User: The target is a putative zinc ribbon domain-containing protein from Chitinophagaceae, with this sequence: MKNRQLCQSCSMPIEDPVLRGTQKDGSKSSEYCKYCYQDGAFVDPALTLDEMRSIVIRKMEENKIPEDIIEVAVSSLPHLKRWNQASLKR

The starting design is a 73-residue minibinder: NPPAAAAAASPADRLRYEKLLAELFLVRNVEYHYERLVRRKGPAVPEESRRYYRRVRRRRRRVEREIERLERQ

The predicted pose of the binder on its target:
């Protein structure tokens, strides 16, 4: 798992450049996936952490992912740069 | 990866490519979080989760081959 790049909004691995979001200049983001980040901005900038949890749960349940995998995925979200208050240097 | 080449393909191929990317997104996520689940639970990982992971691994290989094929058209 060395050098794992995760979307800092939804925790998806983004080592594959095709899954990365885009900066304003069109270049690939190193921090966010294409579903969270486009043209230098979050697709839904008002989204809260609780709403992201709900989205992740709903999407995984629709794909019949076992609950213990869902729990691990959801538990990772508060630590990501978008949601982590320590990354805001408080 | 030349997204313009995939976008210039037929409408059906473009739709298929986007569905494959969505599947790749899902299977990568499951693989990553399953590895974390294994670190937490070791032998206590439920059989349902282990079976799901084995299916995901097979699906990922198939999805990657098909994406690669479409990108080379």
């Amino acid at each position: 798992m060395k050098n794992r790049q995760l979307c800092q909004s939804c925790s998806m691995p983004i080592e594959d450049p095709v899954l990365r979001g885009t900066q304003k200049d069109g270049s690939k983001s190193s921090e966010y996936c294409k579903y969270c980040y486009q043209d230098g901005a979050f697709v839904d900038p008002a989204l809260t952490l609780d709403e992201m949890r709900s989205i992740v749960i709903r999407k995984m349940e629709e794909n019949k992912i076992p609950e213990d995998i869902i729990e691990v995925a959801v538990s990772s979200l508060p630590h990501l740069k978008r949601w982590n208050q320590a990354s805001l240097k408080r | 990866n030349p997204p313009a080449a995939a976008a210039a393909a037929s409408p059906a191929d473009r739709l298929r490519y986007e569905k494959l990317l969505a599947e790749l997104f899902l299977v990568r996520n499951v693989e990553y979080h399953y590895e974390r689940l294994v670190r937490r639970k070791g032998p206590a990982v439920p059989e349902e989760s282990r079976r799901y992971y084995r299916r995901v691994r097979r699906r990922r290989r198939r999805v990657e081959r098909e994406i690669e094929r479409l990108e080379r058209q």

Where do the two meet?

Advisor: All structures and binding effects here come from computation, not from measurement. The binder's second helix supplies most of the interface. Its early part lies against target V18, L19, M12 and Y35, with a salt bridge from binder E18 to target K34. Its later part covers target I65, I69, V72 and A73. The binder's third helix sits beside the target stretch from N63 to D68.

User: The first candidate combines R39→E and Y52→R in the binder. How does it compare with the start?

Advisor: The pair is expected to hurt badly. Binder R39, on the second helix, only grazes target M1. Binder Y52, on the third, hydrogen bonds to the backbone of target N63 and rests against K64, I65 and P66. The candidate has no reliable predicted placement, so its new contacts are unknown, and neither substitution can be blamed on this evidence alone. The starting design remains the incumbent, meaning the best design so far.

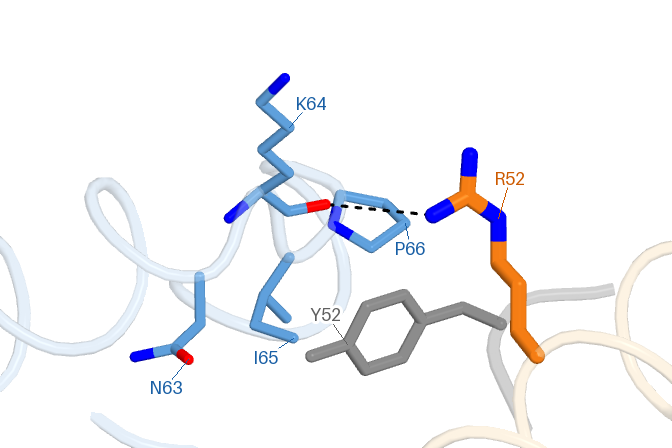
Binder Y52→R beside target N63, K64, I65 and P66, with the old side chain gray, the new one orange and target residues blue. Dashes in these pictures mark polar contacts in a single prediction; the text counts only contacts that most of the models share.

User: What about R28→D together with V30→Y?

Advisor: These are also expected to hurt a great deal, and both are dropped. On the second helix, binder R28 lightly brushes target R4, P13 and D16, while binder V30 sits against target I65. No trustworthy complex emerges afterward. Tyrosine may be too large for valine's space, or aspartate may be repelled by target D16, but the two effects cannot be separated.

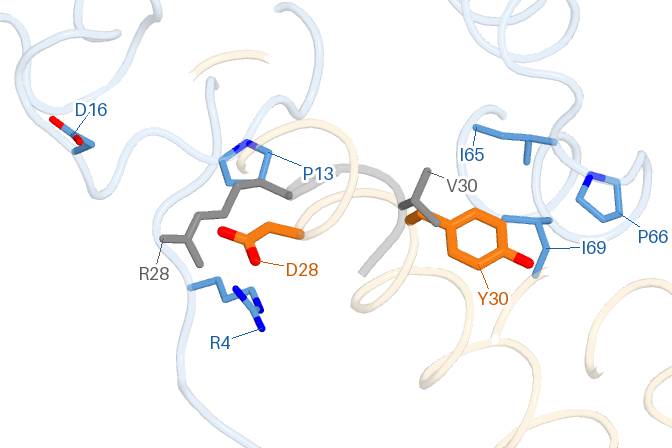
Binder V30→Y and R28→D with target R4, P13, D16, I65, P66 and I69.

User: How does L37→K fare?

Advisor: It is expected to hurt severely, so leucine stays. Binder L37, late in the second helix, lies against target D68 and V72. Lysine might seem a natural partner for the aspartate, yet the candidate cannot be placed with confidence. One inference is that leucine's nonpolar fit against V72 matters more than a possible charge pair.

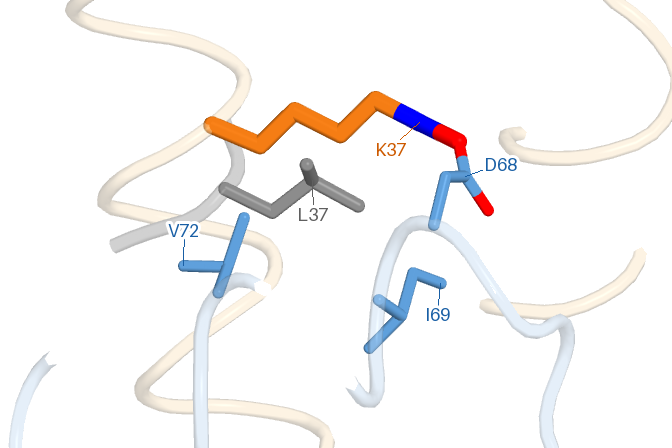
Binder L37→K near target D68, I69 and V72.

User: And Y34→L with K41→R?

Advisor: Together they are expected to hurt substantially, leaving the incumbent unchanged. Both positions are on the second helix, where binder Y34 leans on target I69 and binder K41 just reaches target D68. The new binding arrangement is uncertain. Leucine may fail to cover I69 as the ring does, although the arginine could share responsibility.

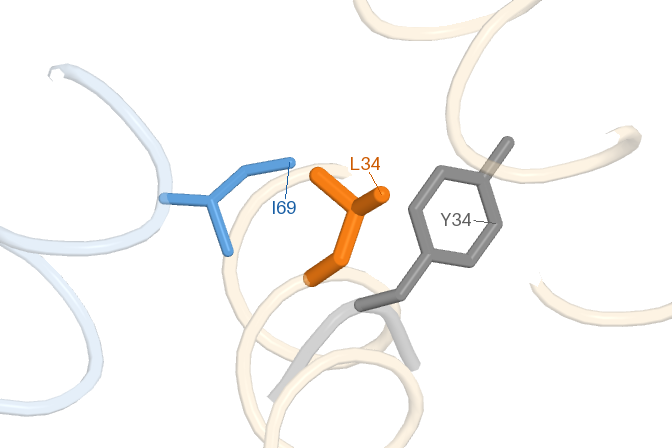
Binder Y34→L next to target I69.

User: What does Y52→R do by itself?

Advisor: Even alone, it is expected to hurt badly and is set aside. The tyrosine that lies along target N63 through P66 is gone, and no dependable pose shows where arginine goes. A long, charged side chain may suit this loop poorly, given nonpolar I65 and P66 and positive K64. This substitution could be enough to account for the first candidate's result.

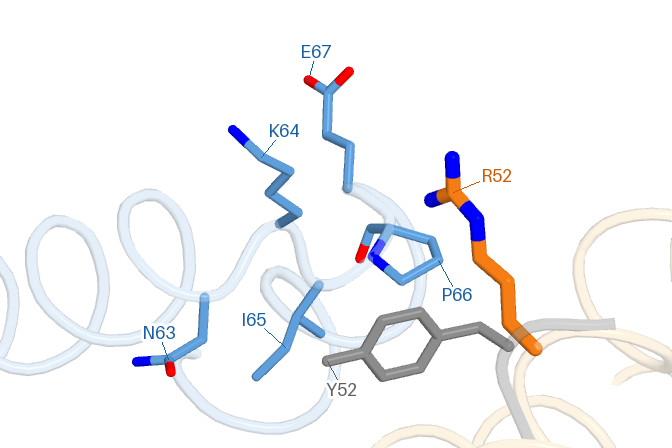
Binder Y52→R, laid onto the earlier design's pose, with target N63 through E67.

User: Suppose the substitution is L37→Y.

Advisor: Tyrosine there is expected to hurt greatly, and the incumbent keeps L37. The leucine's contacts with target D68 and V72 give way to a complex too uncertain to interpret. Since an uncharged ring does poorly as well as lysine, this position probably depends on size and shape.

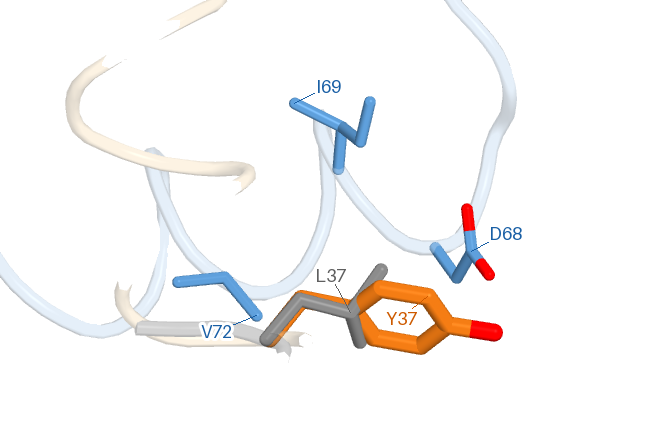
Binder L37→Y, overlaid on the earlier design's pose, with target D68, I69 and V72.

User: What happens with Y52→I?

Advisor: This is expected to hurt by a wide margin, so it is not carried forward. Isoleucine's side chain cannot reproduce tyrosine's hydrogen bond to target N63, and whether it reaches K64, I65 or P66 is unresolved. Its branching close to the backbone may fit awkwardly against the loop. The result does not establish that the hydrogen bond itself is needed.

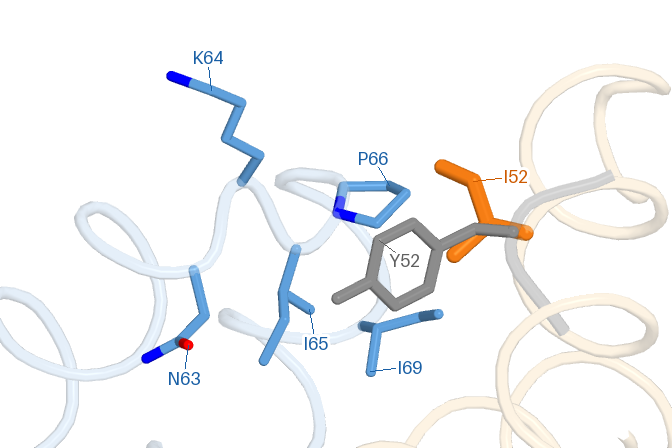
Binder Y52→I, superimposed on the earlier design's pose, with target N63 through P66 and I69.

User: What does R39→E do by itself?

Advisor: It is expected to help, and this candidate becomes the incumbent. Binder R39 only skims target M1, and E39 makes no persistent target contact. Binder R36 also loses its hydrogen bond to the backbone of target V72, so the contacts do not explain the gain. Glutamate might ease charge repulsion within this arginine-rich binder. In the first candidate, Y52→R apparently masks the benefit.

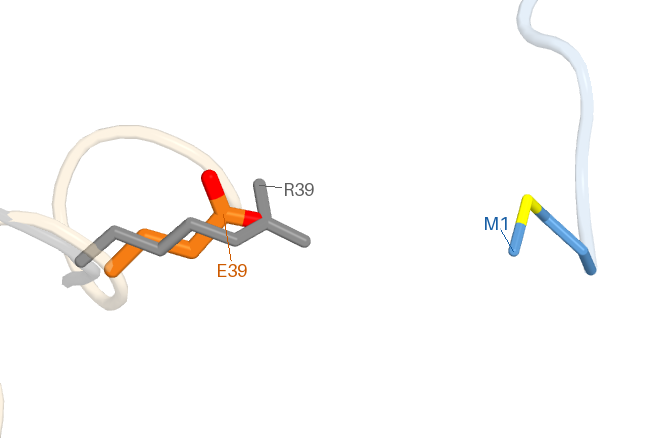
Binder R39→E with target M1.

User: With E39 in place, how does L24→W do?

Advisor: The tryptophan is expected to hurt heavily, and L24 is retained. That leucine, early in the binder's second helix, touches target L19. With tryptophan, the binder has no convincing position on the target. Both side chains are hydrophobic, so the bulk of the double ring is a plausible cause.

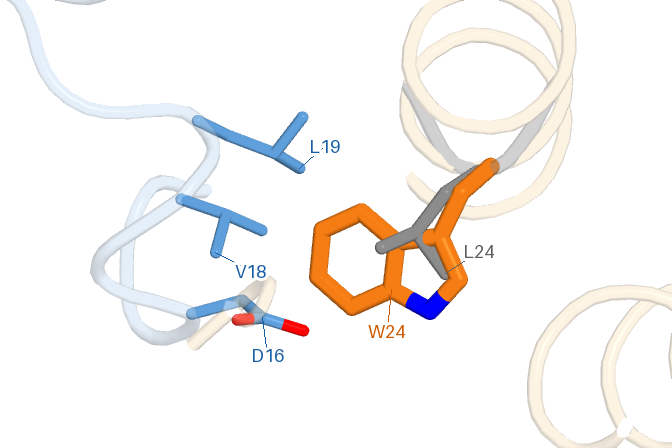
Binder L24→W, laid onto the earlier design's pose, near target D16, V18 and L19.

User: And H33→M?

Advisor: That is expected to hurt, so histidine stays. Binder H33, midway along the second helix, hydrogen bonds to target S11 while resting on V72 and A73. Methionine keeps the nonpolar contacts but loses the bond, and binder S49 stops packing against target P66. The position seems to prefer a side chain that offers S11 a polar partner.

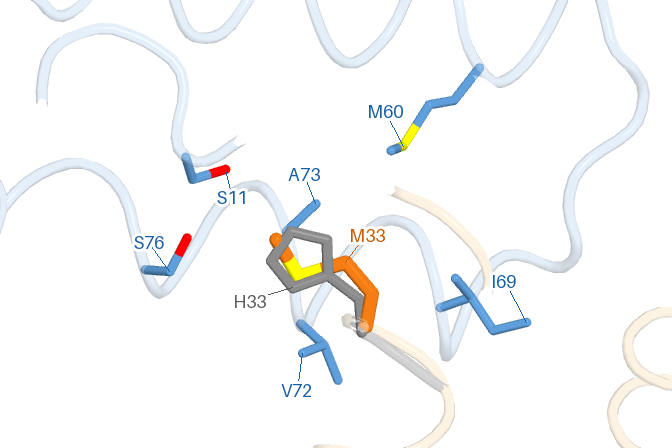
Binder H33→M among target S11, M60, I69, V72, A73 and S76.

User: What comes of V30→L?

Advisor: It is expected to hurt sharply and is discarded. Binder V30 nestles against target I65, whereas the leucine candidate yields no credible pose. Leucine adds just one carbon and moves the branch point outward. A tight space would explain this, and would also fit the earlier candidate containing V30→Y.

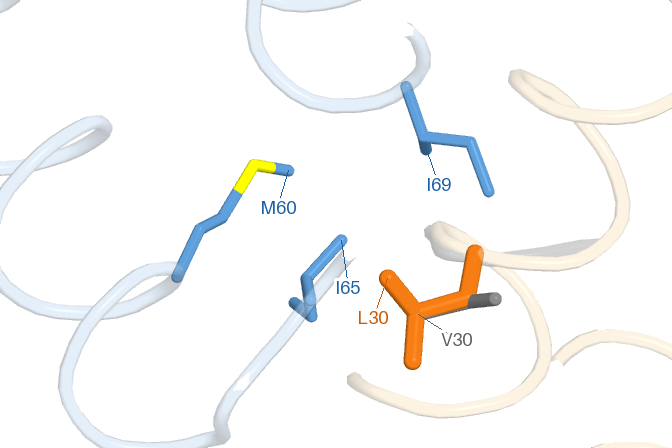
Binder V30→L beside target M60, I65 and I69.

User: How about F25→K?

Advisor: Lysine is expected to hurt here, and the incumbent stands. Binder F25, on the second helix, spreads across target M12, L19, C33 and Y35. K25 still reaches M12 and Y35 but loses L19 and C33. Placing a charge against this largely nonpolar patch is a likely cost.

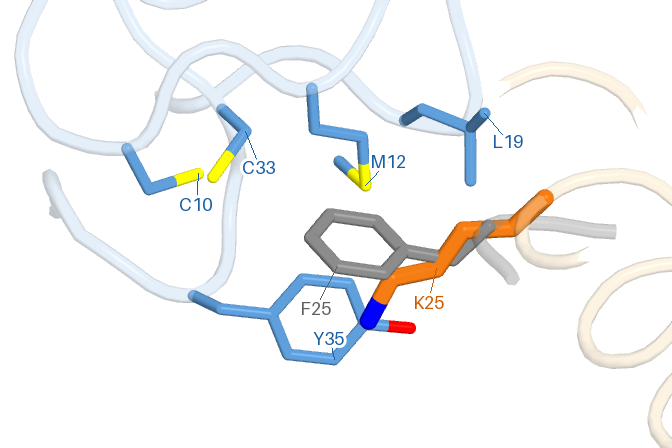
Binder F25→K with target C10, M12, L19, C33 and Y35.

User: What is the prediction for Y52→A?

Advisor: Alanine is expected to help, giving a new incumbent with E39 and A52. Of tyrosine's contacts with target N63 through P66, alanine keeps only the one with P66. Binder R55, however, now hydrogen bonds to the backbones of target N63 and K64. Meanwhile, packing is lost between binder P46 and target D68, and between binder S49 and target P66.

A reasonable inference is that a small, helix-favoring residue lets R55, about a turn along the helix, reach the loop. Arginine or isoleucine at position 52 may give up tyrosine's fit without clearing that space.

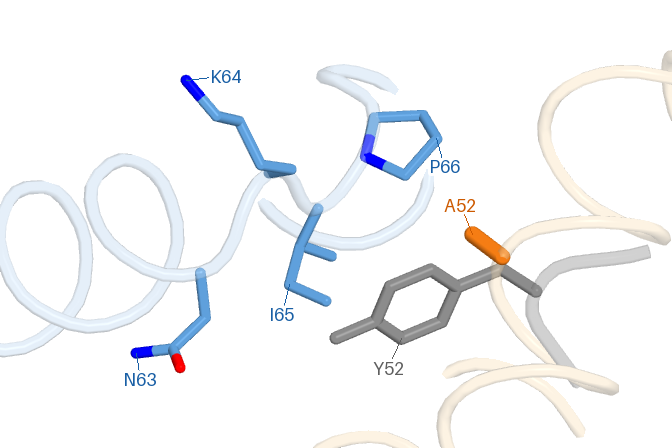
Binder Y52→A alongside target N63, K64, I65 and P66.

User: On that incumbent, what does H33→Q do?

Advisor: It is expected to make little difference, so H33 is kept. Glutamine preserves the hydrogen bond to target S11 and the contact with A73. It loses target V72, which binder R40 now touches. Set beside the methionine result, this supports the idea that bonding to S11 matters more than having a ring.

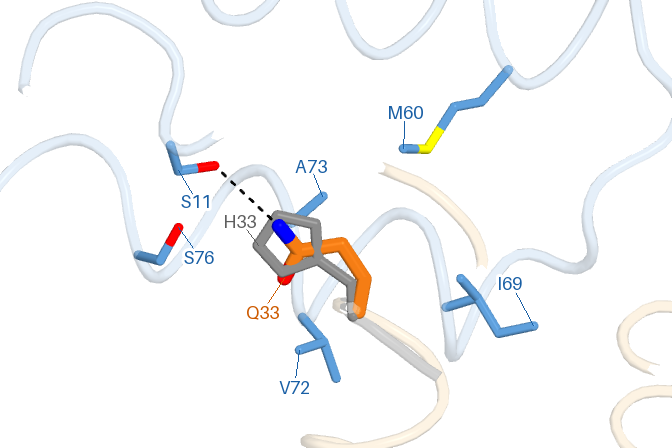
Binder H33→Q among target S11, M60, I69, V72, A73 and S76.

User: And L37→H?

Advisor: Histidine is expected to hurt a great deal and is not adopted. Like leucine, it lies against target D68 and V72, and it adds a hydrogen bond to D68 and a contact with I69. Binder S49 also gains target I69, while binder R36 loses target V72. These contacts do not readily explain so large a setback. Partly burying a polar group may be costly, which would fit lysine and tyrosine here too.

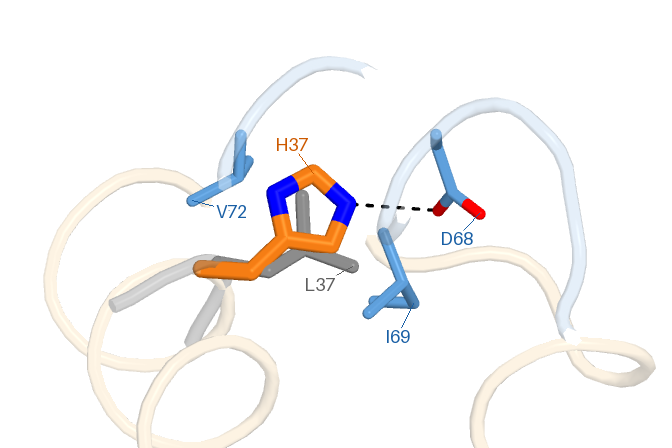
Binder L37→H near target D68, I69 and V72.

User: What about F25→G combined with N29→L?

Advisor: The combination is expected to help, and both substitutions enter the incumbent. Beforehand, binder F25 contacts target C10, M12, C33 and Y35, and binder N29, a helical turn away, touches target M12. Afterward, G25 only brushes M12 and L19, while L29 settles against target S11, M12 and M60. Binder R28 also gains contact with target P13.

Leucine's nonpolar packing may compensate for the missing ring, or removing the ring may let the helix sit more comfortably. Neither substitution appears alone, so the credit belongs to the pair.

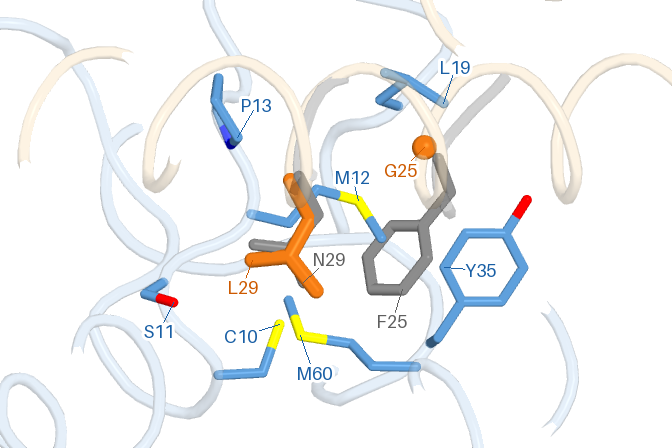
Binder N29→L and F25→G with target C10, S11, M12, P13, L19, Y35 and M60.

User: Which design is best overall?

Advisor: It is the one carrying F25→G, N29→L, R39→E and Y52→A. Together these are expected to help greatly relative to the start, and the interface is predicted with confidence. Its sequence is: NPPAAAAAASPADRLRYEKLLAELGLVRLVEYHYERLVERKGPAVPEESRRAYRRVRRRRRRVEREIERLERQ

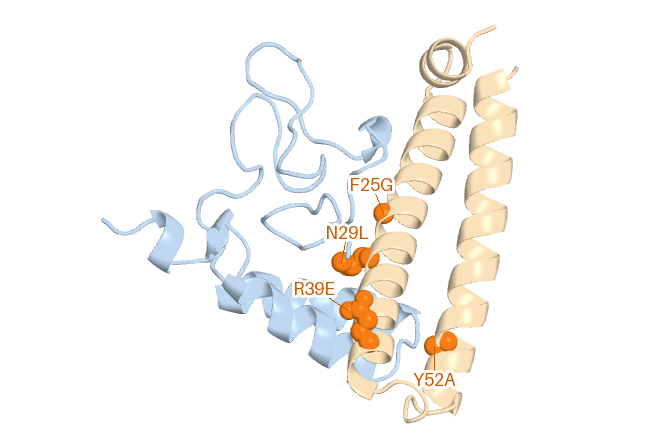
The whole final complex, with the target pale blue, the binder pale orange and side chains that differ from the start as orange spheres.

User: What does this target want from a binder?

Advisor: The predictions favor a helix with closely fitted nonpolar side chains: binder L24 on target L19, L29 on M12 and M60, V30 on M60 and I65, and L37 on D68 and V72. The support for L29 comes only in company with G25. Aromatic residues extend this surface, with binder Y32 on target R4, L6 and P13, and binder Y34 on target I69.

Among polar contacts, they favor a hydrogen-bonding partner for target S11 at binder position 33, either histidine or glutamine. On the third helix, they favor a small alanine at 52, with R55 reaching the backbone of target N63 and K64. Glutamate is preferred to arginine at 39, despite having no lasting target contact. Salt bridges from binder E18 to target K34 and from binder E35 to target R4 appear in the final model, though no candidate tests them.

The predictions argue against enlarging binder L24 to tryptophan or V30 to leucine, and against lysine at 25, methionine at 33, or arginine or isoleucine at 52. At 37, they favor keeping leucine over lysine, tyrosine or histidine, even when the replacement offers an extra hydrogen bond.